The residue that sets this site apart is a tryptophan, the only one in the target chain, on a helix beside a lysine, an aspartate and an asparagine. The target is a methylated-DNA–protein-cysteine methyltransferase from Bacillota, possibly one domain of it; such enzymes repair alkylated DNA by moving the alkyl group onto a cysteine of their own.

Target sequence: MKQRTIKTTVSRLNLVEENGALIELNFVDATVSYHDNTPLLLQAEKEILEYMNGSRKEFTIPLQVEGTSFQKDVWNAMLQIPYGEVRSYGEIAKMIQRPKSCRAVGNACNKNPIAILIPCHRVIASNHKLGGFGCGADNKIRLHEIENIKL

The binder is a nanobody, which reaches its target mainly through three loops, CDR1, CDR2 and CDR3.

Starting binder sequence: QVQLVESGGGLVQAGGSLRLSCAVSGRTSRLLAAGWFRQAPGKEREFVATINWRSGKTLYADSVKGRFTISRDTAKNMVFLQMNSLKIEDTALYYCAVTFVSSVDVSPDEDEYSYWGQGTQVTVSS

Backbone model:
Amino acid sequence: MKQRTIKTTVSRLNLVEENGALIELNFVDATVSYHDNTPLLLQAEKEILEYMNGSRKEFTIPLQVEGTSFQKDVWNAMLQIPYGEVRSYGEIAKMIQRPKSCRAVGNACNKNPIAILIPCHRVIASNHKLGGFGCGADNKIRLHEIENIKL
Amino acid sequence: QVQLVESGGGLVQAGGSLRLSCAVSGRTSRLLAAGWFRQAPGKEREFVATINWRSGKTLYADSVKGRFTISRDTAKNMVFLQMNSLKIEDTALYYCAVTFVSSVDVSPDEDEYSYWGQGTQVTVSS
């Protein structure tokens, strides 16, 4: 397990790699400081910094996540939301062919282990309201600003 | 949005060969893995083969090792299954499946795959 903490214009982020894939990306405070320099972590840092400055819209970093099959269906669906677009919890529920599962979709979005790269910030409440975000509403607003998302 | 279309199924004599294709369309930039599964009438769907999209690492069911070869064309977003030395037991509806997230780089577990095709029928006769 290798880790790298980076500072960005939005927040301080901690990256966790295992077996050649990113397994976690977390918003962290100043008490977290890791300095591993693997090729994957350095590439991830580069891509995230490019995203934060508006020059990157798609990521290439391989992801590996643990979760239930339902959670993985939700996270797979979130990866289909294009940069600068949003989907409601209900729309995600329809995308995974479980239209009655809106609350469970919200719970799965909140359990997203790899923020930003699995774009839970692109998921909103059904009335065009911001909704919840496991990393805090301020961070969601900042990510929306980067992508020019207007609710 | 992501769509999978299988082709290449059909009727073939035991000992013969068949090549299945799966075209993956839509937003494919983060494709992680692709696999083939099969379901015979009255049986549970079972794993056949999977391939990691980036590395090309493969995993096969024991029942098909040495006879089947999975491959992919990353430029065309195609997945293939070359099936040689076909047996009557290989008769099934064959599904292509893909995922953009997984707990491992290659997995035989169908629960790791979130997008599925409609399937293509392979029938092996004696």

Numbering is sequential along each chain, not an antibody scheme. The tryptophan is W75, and its helix neighbors are K72, D73 and N76. Nearby loops add a greasy stretch, F59 to L63, flanked by the acidic E58 and the polar Q64. Both the structures and the changes in binding reported here are computed predictions; nothing has been measured. Each candidate alters the working design, the best so far by the model. At the start, the model cannot settle on how the nanobody docks, so no starting contacts can be read.

## S114G

The first mutation sits late in CDR3, where S114 carries a small hydroxyl side chain. Its partners on the target are unknown, as the docking is unresolved. The candidate underperforms in silico, so the working design stays as it is. The docking remains unresolved with G114. Glycine makes a loop more flexible, which may be the cost here.

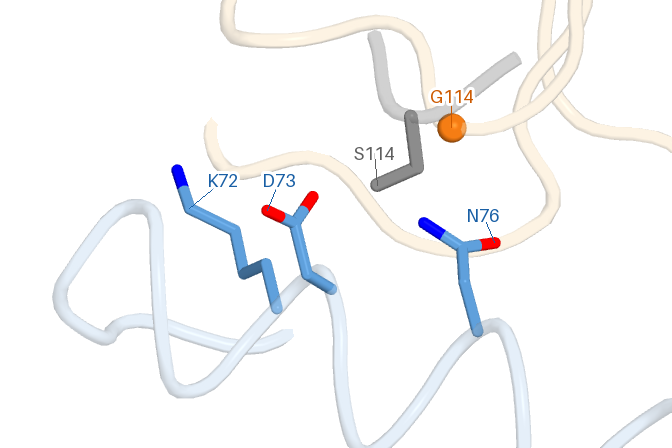
Close-up of S114G, with the old side chain gray, the new one orange and target residues K72, D73 and N76 blue. Only one of the repeated predictions is pictured each time, with dashes for its possible hydrogen bonds; the text goes by what most predictions agree on, which may be fewer bonds.

## R54H

R54 is in CDR2, a long, positively charged side chain with no readable contact yet. Histidine is shorter and aromatic. By the model, this candidate is less likely to bind, and R54 is kept. H54 has no reliable placement either, so the contacts cannot explain the result.

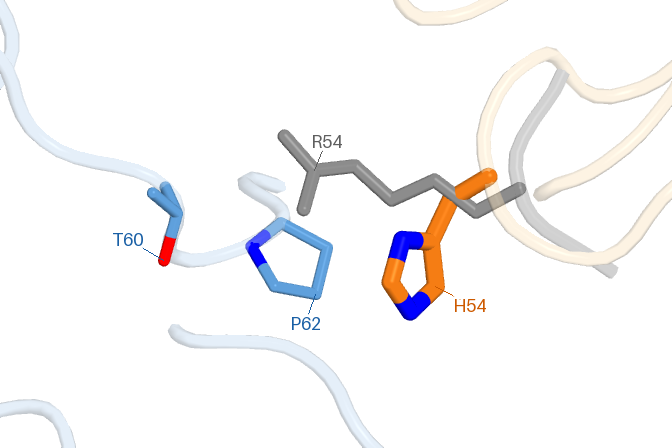
Close-up of R54H, with target residues T60 and P62.

## D105R

In the middle of CDR3, D105 is acidic, and the mutation reverses its charge. What D105 faces is still unclear. In silico the candidate underperforms, and the aspartate remains. R105 gives no trustworthy contacts. The swap to a bulkier, positive side chain may be what this spot tolerates poorly.

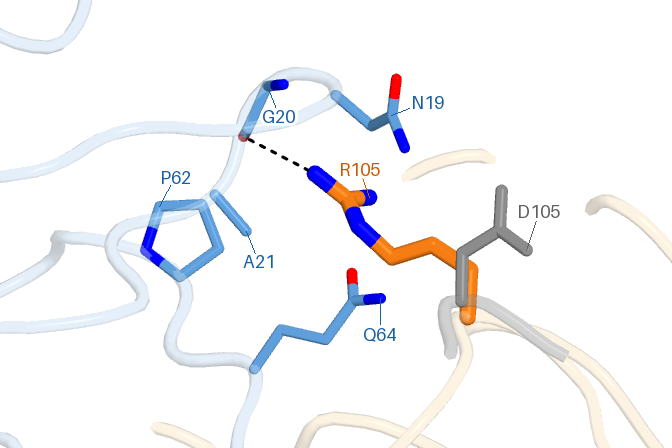
Close-up of D105R, with target residues N19, G20, A21, P62 and Q64.

## F100S

F100 lies near the start of CDR3. Serine replaces its large aromatic ring with a small polar group; no contact of the ring can be read yet. The candidate is less likely to bind, by the model, so F100 stays. S100 is not confidently placed, but losing a large greasy surface is a plausible reason.

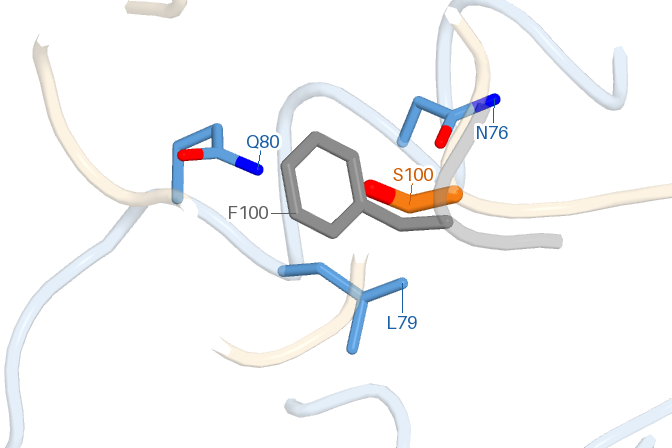
Close-up of F100S, with target residues N76, L79 and Q80.

## S103W

Here a small CDR3 residue, S103, becomes the largest side chain available. Its surroundings are unresolved. The model expects weaker binding than for the working design, which is left unchanged. No contacts can be assigned to W103; its bulk may simply not fit.

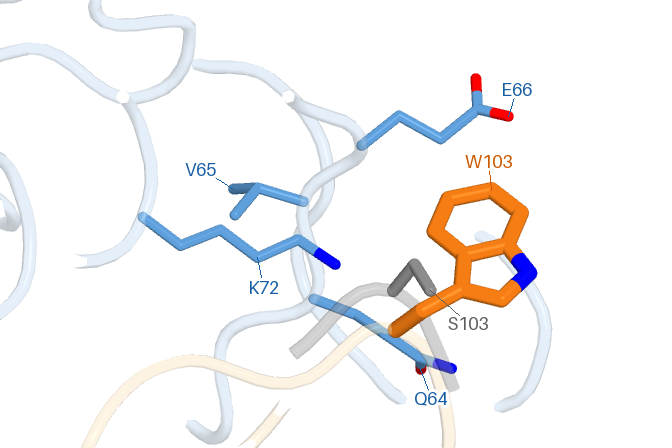
Close-up of S103W, with target residues Q64, V65, E66 and K72.

## V104T

V104, next along CDR3, gives way to threonine, which is similar in shape but carries a hydroxyl. Neither partner nor pocket is known for V104. The result is a draw: the candidate performs about as well in silico, and the valine is retained. T104 is also without a clear placement. The close match in size may explain why so little changes.

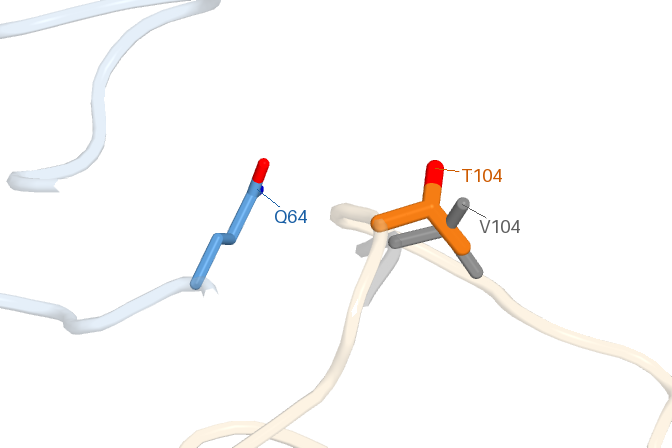
Close-up of V104T, with target residue Q64.

## R30L

The next mutation moves to CDR1, trading the charged R30 for a greasy leucine. R30 has no readable contacts. This candidate outperforms the working design in silico and replaces it. The model now has a confident docking, in which L30 rests against F59 and T60. A greasy side chain probably suits the aromatic F59 better than a charged one.

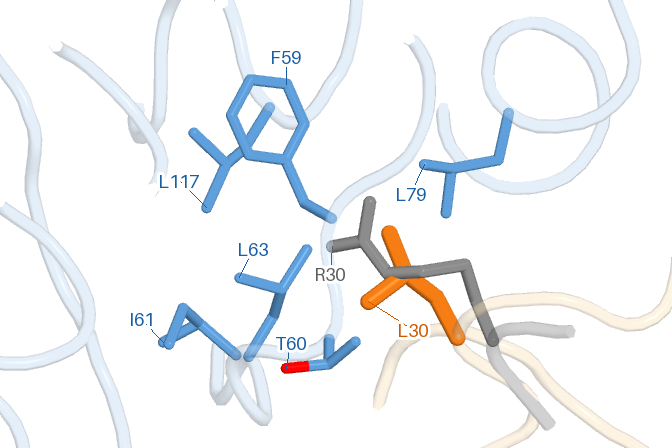
Close-up of R30L, with target residues F59, T60, I61, L63, L79 and L117.

## S114N

With a docking to inspect, S114 can be described: it hydrogen-bonds to D73 and N76 and lies against both. Asparagine is larger and also polar. The candidate is less likely to bind, by the model, so S114 stays in the working design. The confident docking is lost with N114. Since asparagine can also hydrogen-bond, the contacts leave the reason open.

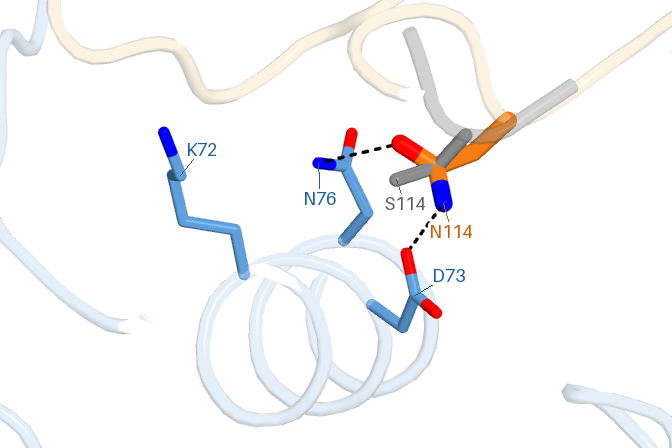
Close-up of S114N, with target residues K72, D73 and N76.

## Y115V

Neighboring Y115 uses its side chain to hydrogen-bond to the backbone of N76, and it also lies against that residue. Valine is smaller and has no hydroxyl. In silico this candidate underperforms, and the tyrosine is kept. V115 leaves the model without a clear docking. Valine's side chain cannot make that hydrogen bond, a likely part of the loss.

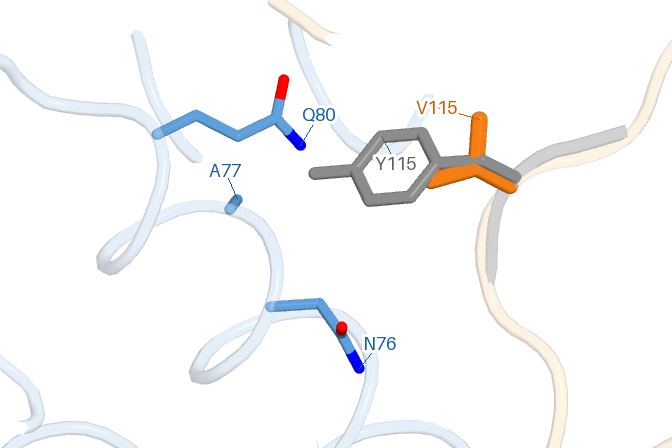
Close-up of Y115V, with target residues N76, A77 and Q80.

## L32Y

L32, in CDR1, makes only slight contact with L63. Tyrosine brings an aromatic ring and a hydroxyl. By the model, the candidate is more likely to bind, and it becomes the working design. Y32 sits against P62 and L63 and hydrogen-bonds to Q64. Elsewhere, S103 gains a hydrogen bond to K72 but loses a backbone-to-backbone one with V65. Tyrosine's mix of greasy and polar character seems to suit this mixed patch.

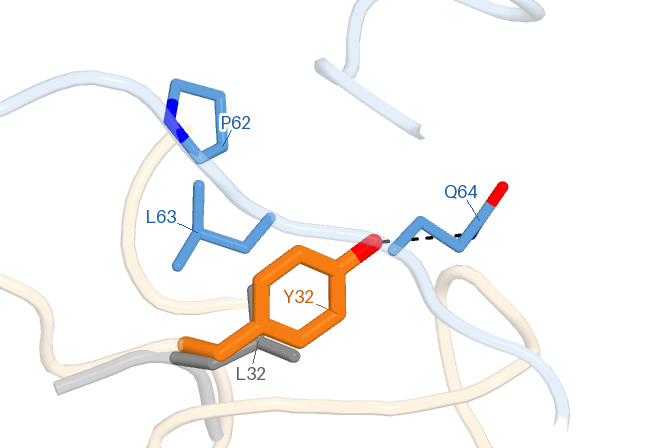
Close-up of L32Y, with target residues P62, L63 and Q64.

## R54P

Back in CDR2, R54 now has visible partners: its side chain hydrogen-bonds to the backbone of T60 and rests against P62. Proline is compact and uncharged. The candidate outperforms in silico and is carried forward. P54 keeps the contact with P62 and gives up the hydrogen bond. Proline's stiffness may help hold the loop ready, though the contacts alone do not show this.

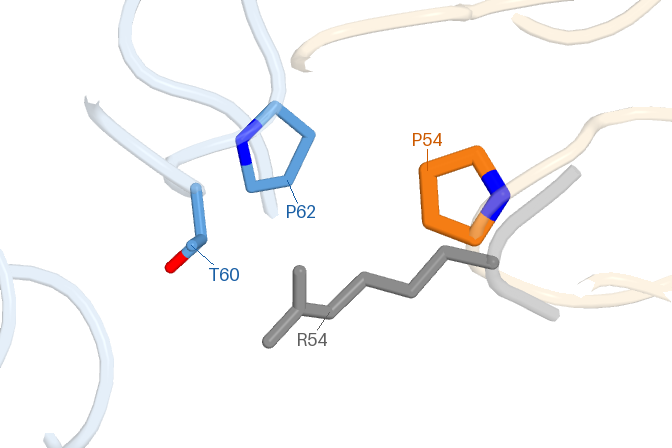
Close-up of R54P, with target residues T60 and P62.

## Y32V

Y32 touches P62 and L63 and hydrogen-bonds to Q64. Valine keeps some greasy character but has neither ring nor hydroxyl. This candidate underperforms by a wide margin in silico, so Y32 stays. V32 has only a faint contact with L63. The likely cost is the lost ring and hydrogen bond.

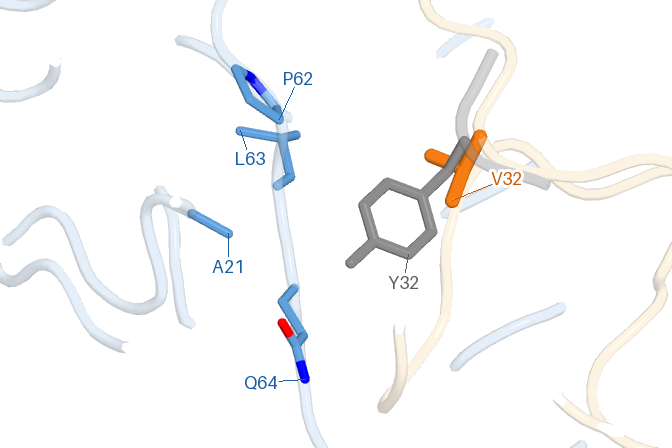
Close-up of Y32V, with target residues A21, P62, L63 and Q64.

## Y32I

The same tyrosine, with the same three partners, is exchanged for isoleucine, which is a little larger than valine. The model rates the candidate far less likely to bind, and again Y32 is retained. I32 still lies against P62 but loses L63 and the hydrogen bond to Q64. Greasiness alone seems not to be enough here.

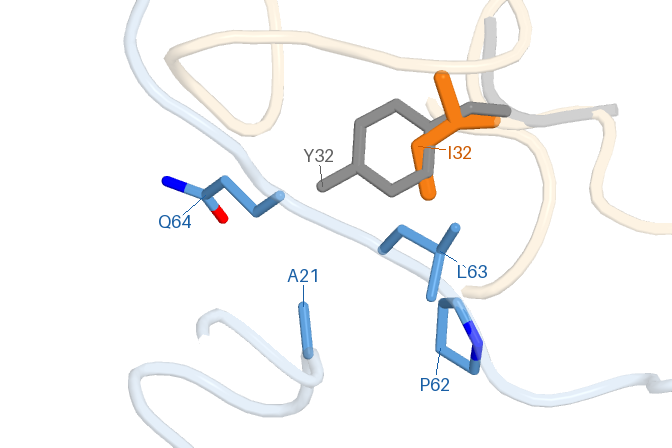
Close-up of Y32I, with target residues A21, P62, L63 and Q64.

## E112D

E112, in the later part of CDR3, forms a salt bridge with K72. Aspartate has the same charge on a shorter side chain. The candidate is less likely to bind, by the model, and the glutamate remains. D112 still forms the salt bridge, so the contact list does not explain the drop; the shorter reach may make for a poorer fit.

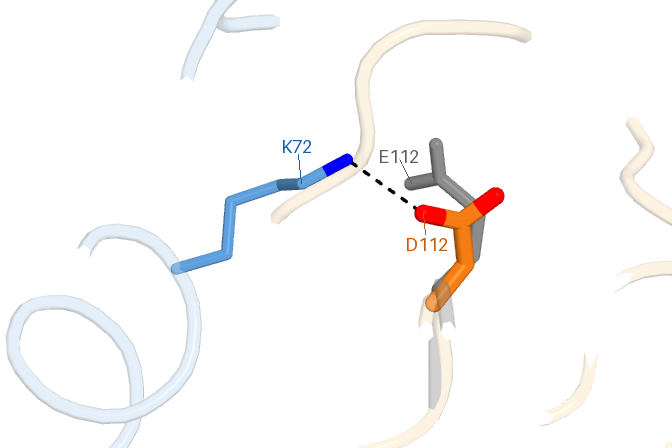
Close-up of E112D, with target residue K72.

## A34V + S114N

Two mutations come together. A34, in CDR1, has no lasting contact with the target; S114 hydrogen-bonds to D73 and N76 and rests against N76. The pair outperforms the working design in silico and takes its place. V34 still has no lasting target contact, and N114 repeats the contacts of S114. Around them, the backbone of V2 gains a hydrogen bond to Q80, L30 reaches L63 and V101 reaches W75, while Y32 leaves P62 and F100 leaves N76 and Q80. S114N alone did worse in an earlier working design, but that background differed, so the gain cannot be assigned to either mutation.

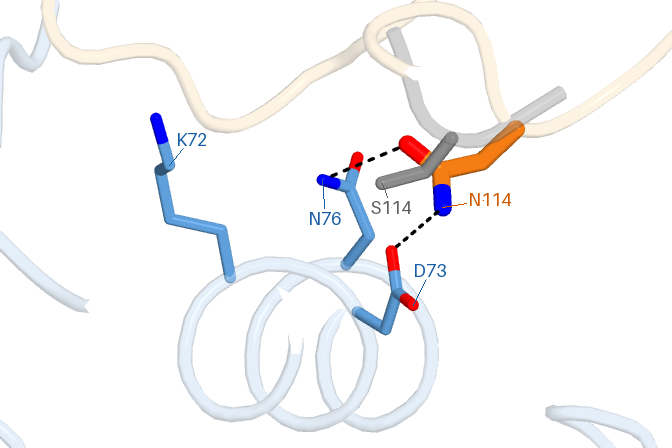
Close-up of S114N, with target residues K72, D73 and N76.

## R27I + S29D

Both positions are in CDR1. R27 forms a salt bridge with E58, hydrogen-bonds to the backbone of L79 and touches P82, although the positive R122 is close by. S29 hydrogen-bonds to E58 and lies against it. Together the mutations underperform heavily in silico, and both old residues stay. The confident docking disappears. The pair removes a positive charge and adds a negative one near E58, a likely clash of charges, but the two effects cannot be separated.

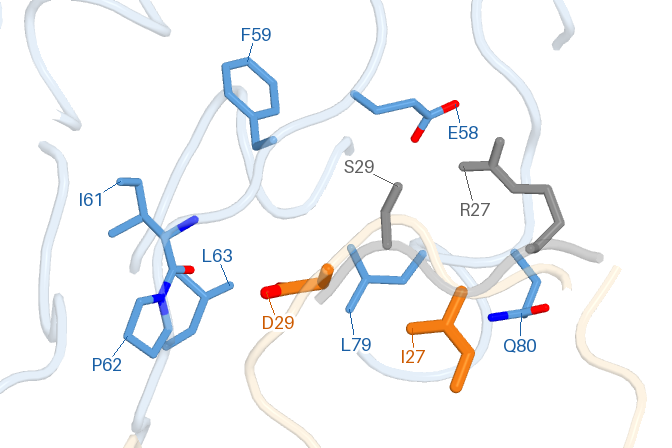
Close-up of R27I + S29D, the variant laid onto the earlier design's pose, with target residues E58, F59, I61, P62, L63, L79 and Q80.

## D105S

D105 now proves to have only a glancing contact with Q64. Serine is smaller and uncharged. In silico the candidate is level with the working design, which keeps its aspartate. S105 has the same glancing contact, which fits the lack of change.

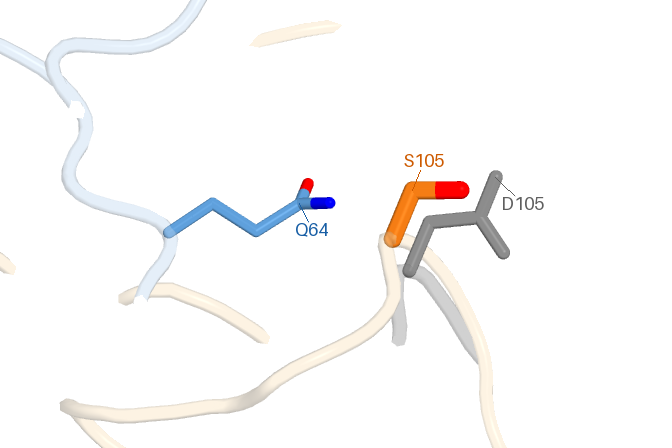
Close-up of D105S, with target residue Q64.

## S102L

S102, in CDR3, pairs with V65 through a hydrogen bond between the two backbones. Leucine is larger and greasy. The candidate is far less likely to bind, by the model, so S102 is kept. L102 leaves no confident docking. Leucine still has a backbone for that bond, so its added bulk is the likelier problem.

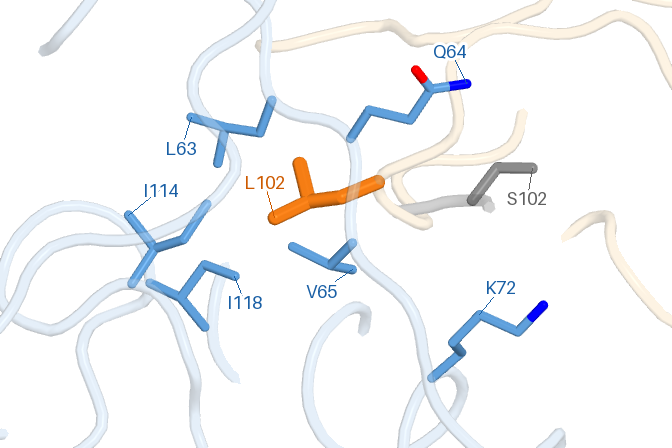
Close-up of S102L, the variant laid onto the earlier design's pose, with target residues L63, Q64, V65, K72, I114 and I118.

## The design that remains

The final working design carries R30L, L32Y, A34V, R54P and S114N. It far outperforms the starting design in silico, and its docking is predicted with confidence.

Final binder sequence: QVQLVESGGGLVQAGGSLRLSCAVSGRTSLLYAVGWFRQAPGKEREFVATINWPSGKTLYADSVKGRFTISRDTAKNMVFLQMNSLKIEDTALYYCAVTFVSSVDVSPDEDEYNYWGQGTQVTVSS

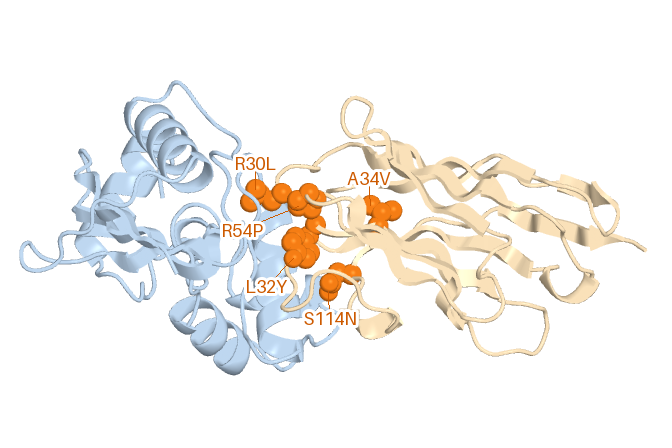
The whole final complex, with the target pale blue, the binder pale orange and the side chains that differ from the start shown as orange spheres.

## What this target wants from a binder

The predictions favor a CDR1 that matches a mixed surface. Position 30 wants a greasy side chain against F59 to L63. Position 32 wants tyrosine, which meets L63 and Q64; leucine, valine and isoleucine all do worse. R27 and S29 both engage the acidic E58, and losing them together is costly, though their separate shares are unknown. In CDR2, proline at 54 is favored over arginine against P62, and histidine did worse than arginine in the unresolved starting design.

CDR3 covers the helix. V101 lies against W75, and E112 pairs with K72, where glutamate is preferred to aspartate. Y115 should keep its hydroxyl and ring near N76. F100 is best left aromatic rather than turned into serine, and S102 and S103 are best left small. Position 114 wants a polar side chain rather than glycine, but the choice between serine and asparagine appears to depend on the rest of the design. Position 105 matters little as long as it avoids arginine.

Overall, the model favors greasy and aromatic groups over the F59 to L63 stretch, a positive charge by E58 and a negative one by K72. It disfavors extra bulk in the middle of CDR3 and added negative charge near E58.